Designing a minibinder against bacterial KinN

Target sequence: MTWTTERVEGADLDLEAVLDVYRSSGLGERRPIEDVERFAAMVRNANLVVVARDAEGRLIGIARSISDFSYATYLSDIAVSGDYQRSGIGRALIDATQKEAPQAKIILLSAPAAVEYYPHIGFTQHNSAWVLNP

Starting binder sequence: SEEVERLAAQLSTLAEAAIEVATKGGSPDEIKVPMDEEDRRDFRTMNEAVSRMENFGERDEEELRLARDVTLRLLARLAEKASQ

The predicted pose of the binder on its target:
């Protein structure tokens, strides 16, 4: 299964495709996806957005961040389509995010169910907050 | 303007995250993460910027960018200090 990652502008994304990824990943249950105008604002106002697409260009993953590109990147949302989970896409999205701001720490707040995933890819736990040092 | 609106939205998002970390997900008026003088100063800067943005519509792009960046740095420090 072939897929790639790329940085994009959130405003250029097809909002329905983004909503489909949020729903399929389960993240949609913890985000205001019913409020379409608010959700669209969340997507367009992030300044560091990386996506994953399959070989046909379909959106299958997204990492949506706010970064100063020097000290810190707040990774607000990371979602991978349910059909592509366990394909390494989540790690690739984090790696691509890090490459855009290689000196910045990545901070995220995880749901309790995700607590064991992030240490395997280099994060250190700070209760519910997580930091990946440069 | 579009950039001012983007910065304001970014600041709001980061401020919610900083408060979430500082309170360890509890009551928003109960700070549970230890804060040194720099943290307290930055926390005040964040709160004042959010208040001005929400209450009076005051939107200076450079002030919002500074507040956004201050809040990002604060969030990173609080996240590290929330660790045991």
């Amino acid at each position: 299964m072939t897929w790639t990652t790329e940085r994009v502008e959130g405003a250029d994304l097809d909002l329905e495709a983004v909503l489909d990824v949020y729903r399929s990943s389960g993240l949609g249950e913890r985000r205001p996806i019913e409020d379409v105008e608010r959700f669209a604002a969340m997507v367009r106002n992030a300044n560091l957005v990386v996506v994953a697409r399959d070989a046909e260009g379909r959106l299958i993953g997204i990492a949506r961040s706010i970064s100063d590109f020097s000290y810190a990147t707040y990774l607000s949302d990371i979602a991978v389509s349910g059909d592509y989970q366990r394909s390494g896409i989540g790690r690739a999205l984090i790696d691509a995010t890090q490459k855009e701001a290689p000196q910045a720490k990545i901070i995220l707040l995880s749901a309790p169910a995700a607590v064991e995933y992030y240490p395997h890819i280099g994060f250190t736990q700070h209760n519910s907050a997580w930091v990946l040092n440069p | 303007s579009e950039e001012v609106e983007r910065l304001a939205a970014q600041l709001s998002t980061l401020a919610e995250a900083a408060i979430e970390v500082a309170t360890k997900g509890g009551s928003p008026d109960e700070i549970k993460v230890p804060m040194d003088e720099e943290d307290r100063r930055d926390f005040r800067t964040m709160n004042e910027a959010v208040s001005r943005m929400e209450n009076f519509g005051e939107r200076d792009e450079e002030e919002l960018r500074l507040a956004r960046d201050v809040t990002l740095r604060l969030l990173a420090r609080l996240a590290e200090k929330a660790s045991q």

All structures and binding outcomes here are computational estimates, and none has been measured.

Mutant 1. The binder takes three swaps: L14→I, A76→E and S83→Q. Of the two, this mutant and its parent, the starting design, the parent is by far the better predicted binder. In the parent, L14 rests against target I66 and Y74, A76 against target Y71 and I107, and S83 hydrogen-bonds to target H126. The mutant cannot be placed reliably. Burying a charge at 76 is a plausible cause, but the swaps are not separated.

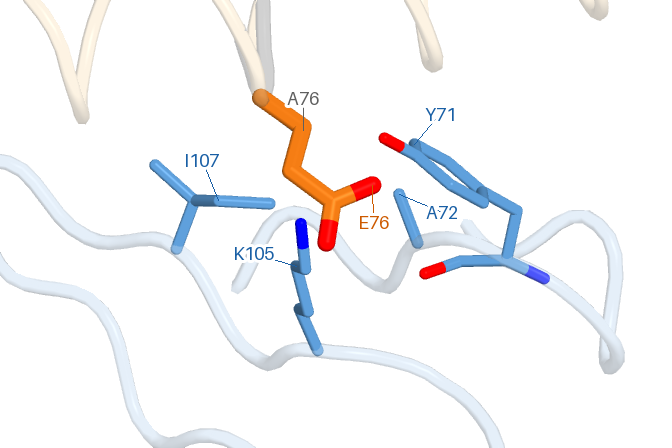
A76→E laid onto the parent's pose, with the old side chain gray, the new one orange, and target Y71, A72, K105 and I107 blue. These views use one predicted model apiece and draw its polar contacts as dashes; a bond that most other predictions lack is treated as absent in the text.

Mutant 2. L14→A, made alone, is predicted to reduce affinity sharply, and no dependable complex emerges. Leucine reaches from helix 1 to target I66 and Y74. Alanine is probably too short to cover this hydrophobic patch.

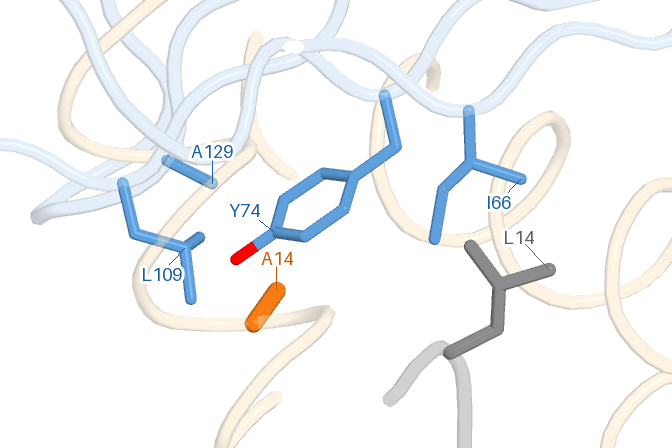
L14→A on the parent's pose, near target I66 and Y74.

Mutant 3. Helix 3 receives A79→D, E80→D and A82→E. All told, the mutant is expected to bind much more weakly, and its placement is uncertain. The parent has backbone hydrogen bonds here to target H126 and N127, and E80 forms a salt bridge with target K105. Shortening that side chain may hurt, as may crowding acids together.

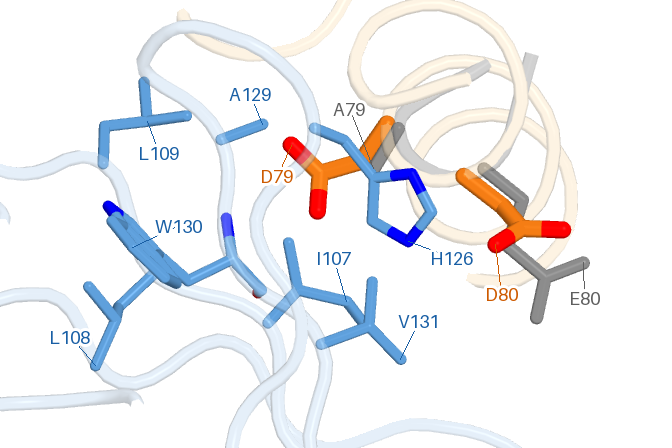
E80→D and A79→D on the parent's pose, near target I107, H126 and V131.

Mutant 4. The model says E20→D, E30→N and F56→E together strengthen the interface. E20 lies against target L109, which the shorter aspartate only grazes. Binder positions 30, in a loop, and 56, in helix 2, have no lasting target contact before or after, so the contacts do not explain the gain. This mutant becomes the parent.

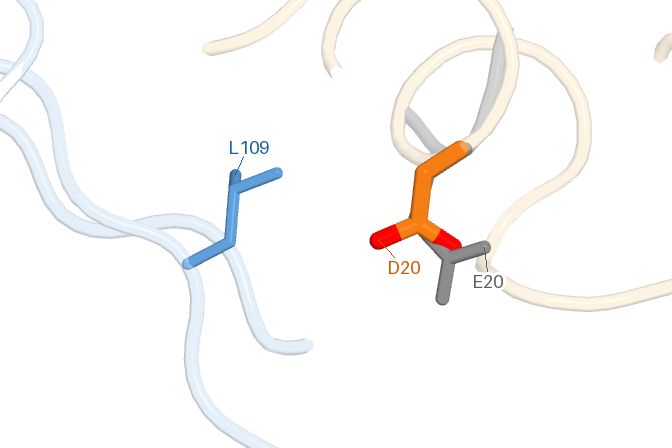
E20→D beside target L109.

Mutant 5. Between the A76→K mutant and the parent, the prediction strongly favors the parent. Alanine fits against target I107, whereas lysine leaves the binder without a credible docking position. The site likely has little room for a long, charged side chain, which would also account for the earlier result with glutamate.

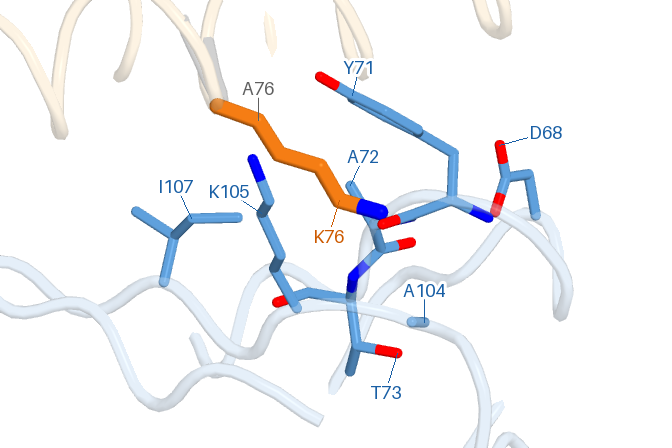
A76→K on the parent's pose, near target Y71, K105 and I107.

Mutant 6. Q10→N causes a large loss of computed affinity. Glutamine hydrogen-bonds to the backbone of target N45 and leans on target I66; with asparagine, no reliable complex is found. The amide is kept but sits one methylene closer to the helix, suggesting that reach matters as well as chemistry.

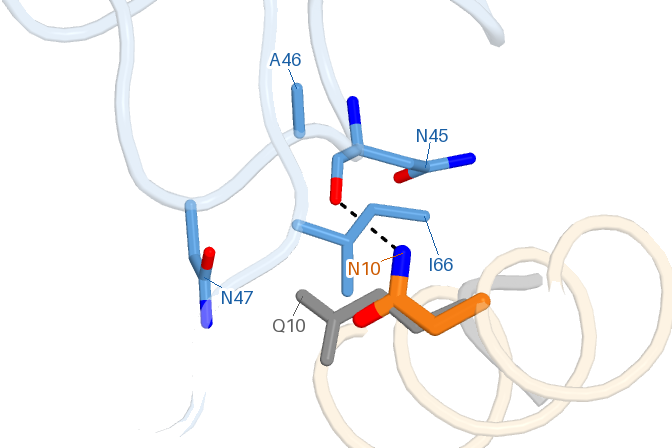
Q10→N with target N45, A46, N47 and I66.

Mutant 7. With V21→Q and R68→G, the binder is predicted to hold KinN far more weakly and has no well-defined pose. In the parent, V21 touches target L109, while R68 only skims target N47, I66 and S67. Glutamine makes a hydrophobic contact polar, and glycine tends to destabilize helices. Either could be responsible.

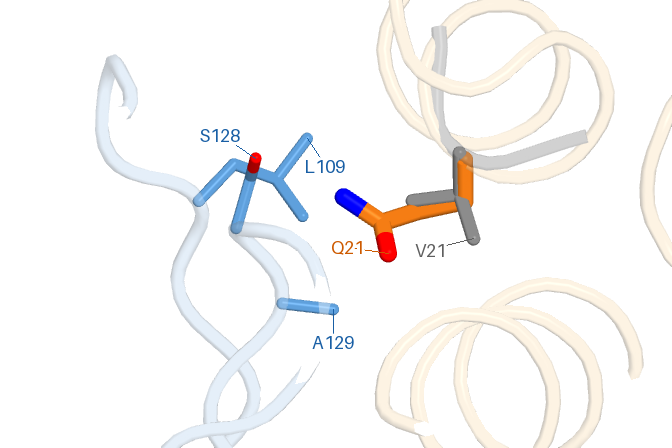
V21→Q on the parent's pose, near target L109, S128 and A129.

Mutant 8. A9→S strengthens the modelled interface. Serine keeps alanine's packing against target N45 and adds a hydrogen bond to it, while binder L75 loses contact with target I107. A small hydroxyl beside an amide is a reasonable source of the gain. The swap is carried forward.

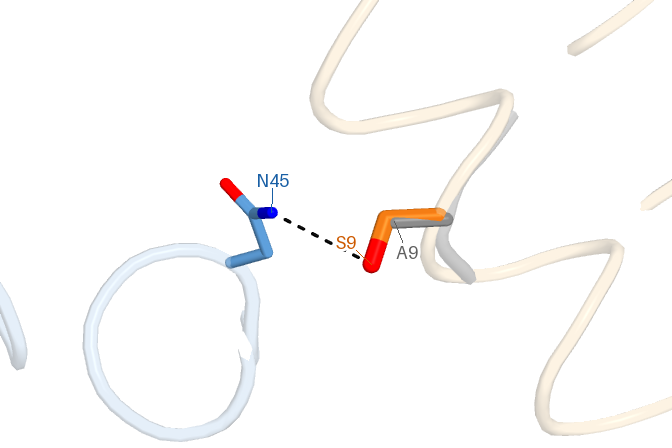
A9→S beside target N45.

Mutant 9. V4→T is paired with the reversal S9→A. Of mutant and parent, the better predicted binder is the mutant, which becomes the new parent. Position 9 gives up its hydrogen bond but still touches target N45. Position 4 has no steady target contact in either form, yet binder R6 gains a salt bridge with target E9. Only T4 distinguishes this sequence from mutant 4, so threonine may help indirectly, and the serine hydrogen bond appears dispensable.

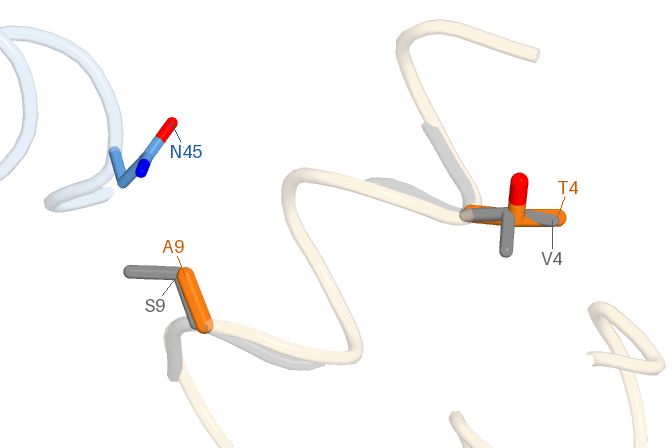
S9→A and V4→T, shown with target N45.

Mutant 10. S83→N is roughly neutral for predicted affinity, and the parent stays. Serine and asparagine both merely brush target A129, so this spot at the end of helix 3 seems to contribute little in the current design.

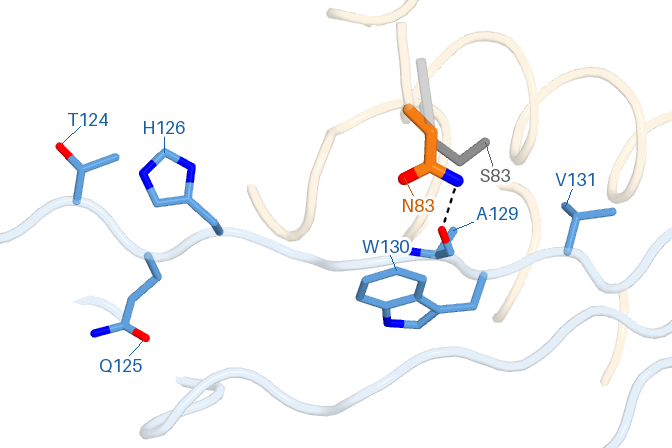
S83→N near target H126, A129 and V131.

Mutant 11. The D69→Y mutant is expected to bind far more weakly. Binder D69 lies close to target D68, so removing a like charge might look helpful, but tyrosine yields no trustworthy pose. The ring may be too bulky, or aspartate may serve a purpose that its target contacts do not reveal.

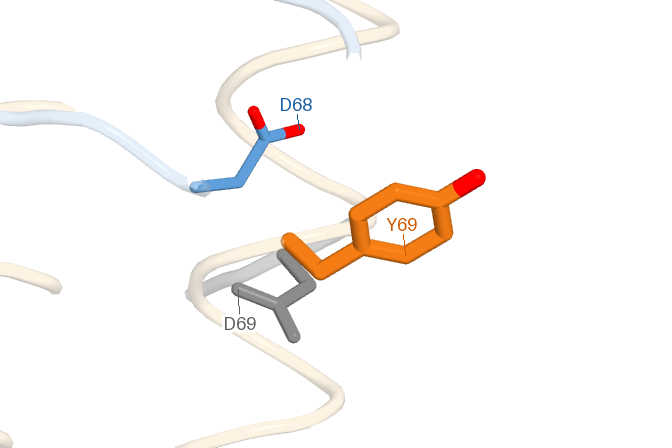
D69→Y beside target D68.

Mutant 12. According to the model, D69→N, R77→G and A79→Y weaken the interface. N69 removes the like-charge pairing with target D68, and G77 loses a faint contact with target Y71. Where A79 touches only target I107, tyrosine also reaches target L108, L109, A129 and V131, hydrogen-bonding to the backbone of L108 and L109. Glycine may cost enough helix stability to outweigh this, though no swap is isolated. More contacts do not guarantee a better design.

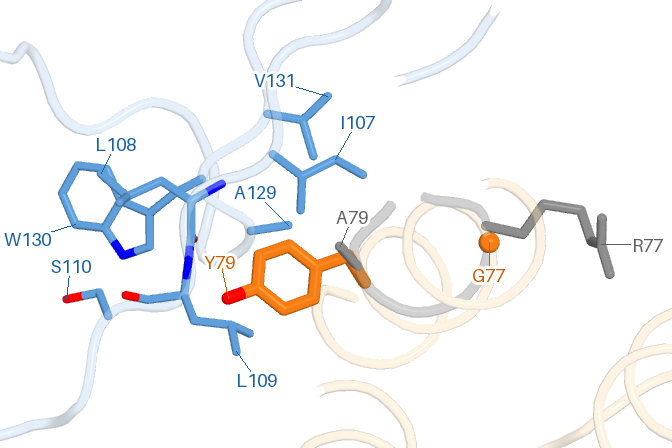
A79→Y and R77→G with target I107, L108, L109, A129 and V131.

Mutant 13. The swaps are R6→Q, D20→E and E80→W, and the parent is much the better predicted binder. R6 forms a salt bridge with target E9 and hydrogen-bonds to the backbone of target R44, N45 and A46. Of these bonds, glutamine keeps only the one to R44. E20 regains packing with target L109, W80 finds no steady partner, and the binder shifts, moving D69 away from target D68. Losing the arginine network is the likeliest cause, although it is not tested alone.

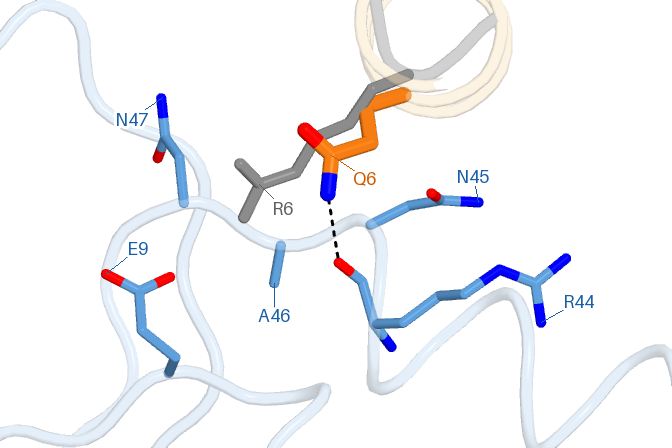
R6→Q with target E9, R44, N45, A46 and N47.

Mutant 14. Q10→Y, A76→I and A82→L together cut computed affinity steeply, leaving no convincing complex. All three enlarge a side chain. A82 hardly reaches target A129, so suspicion falls on Q10, bonded to the backbone of target N45, and A76, nestled against target I107. Both positions have already proved sensitive to single swaps.

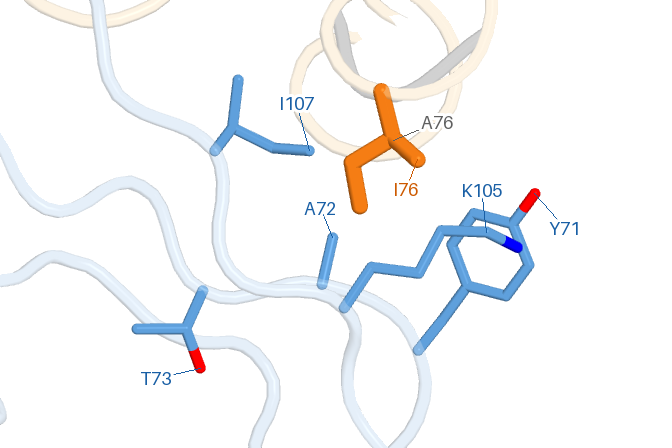
A76→I on the parent's pose, near target Y71, K105 and I107.

Mutant 15. With Q10→F alone, predicted binding is far weaker and the pose is unresolved. Phenylalanine could in principle pack against target I66, but its ring cannot replace the hydrogen bond to target N45. Together with the asparagine and tyrosine mutants, this suggests that the site needs both glutamine's length and its amide.

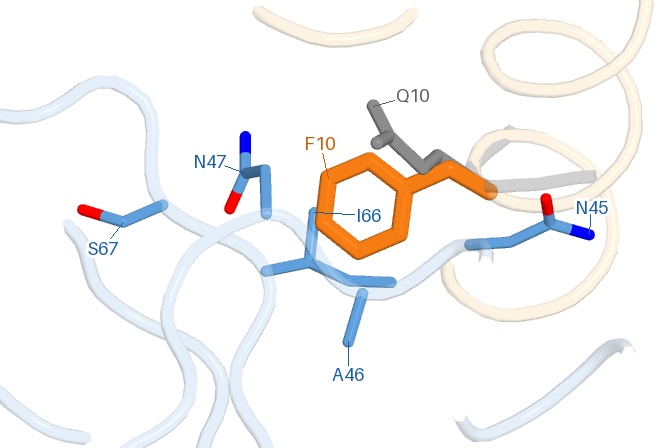
Q10→F on the parent's pose, near target N45, N47 and I66.

Mutant 16. The model says R6→M, L72→I and Q84→Y greatly weaken the interface, and it cannot dock the mutant with confidence. Methionine lacks the charge and hydrogen-bond donors that R6 offers the target. Binder L72 sits against target S67, D68 and A72, where a β-branched isoleucine may fit poorly. Q84 has no stable target contact, making the other two swaps likelier causes.

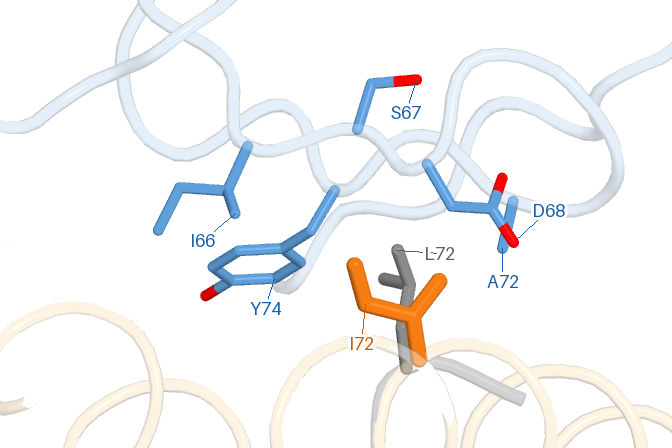
L72→I with target S67, D68, A72 and Y74.

The best design overall is mutant 9, which carries V4→T, E20→D, E30→N and F56→E. Its complex is modelled with confidence, and it is predicted to bind far better than the starting design.

Final binder sequence: SEETERLAAQLSTLAEAAIDVATKGGSPDNIKVPMDEEDRRDFRTMNEAVSRMENEGERDEEELRLARDVTLRLLARLAEKASQ

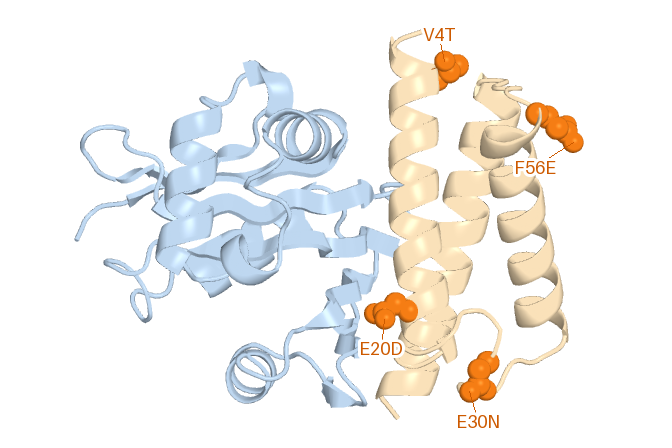
The final complex, with KinN pale blue, the binder pale orange and side chains that differ from the start as orange spheres.

The predictions favor a binder that meets KinN with helices 1 and 3. On helix 1, they favor arginine at 6, to pair with target E9 and bond to the backbone of target R44 through A46, and glutamine at 10, to reach the backbone of target N45. A small residue, alanine or serine, suits position 9. Leucine at 14 covers target I66 and Y74, flanked by binder T13 and A17, while V21 extends the hydrophobic contact to target L109. On helix 3, the favored design keeps L72 against target S67, D68 and A72, R73 against target Y71, L75 against target Y74, and alanines at 76 and 79 against target I107.

Single swaps argue most directly against shortening 10 or 14, placing an aromatic ring at 10 or 69, and putting a long, charged residue at 76. Combined swaps also caution against replacing R6 and against adding glycine or clustered acids to helix 3. The retained swaps all lie at the rim of the interface or away from it, so the predictions favor preserving the central contacts and varying their surroundings.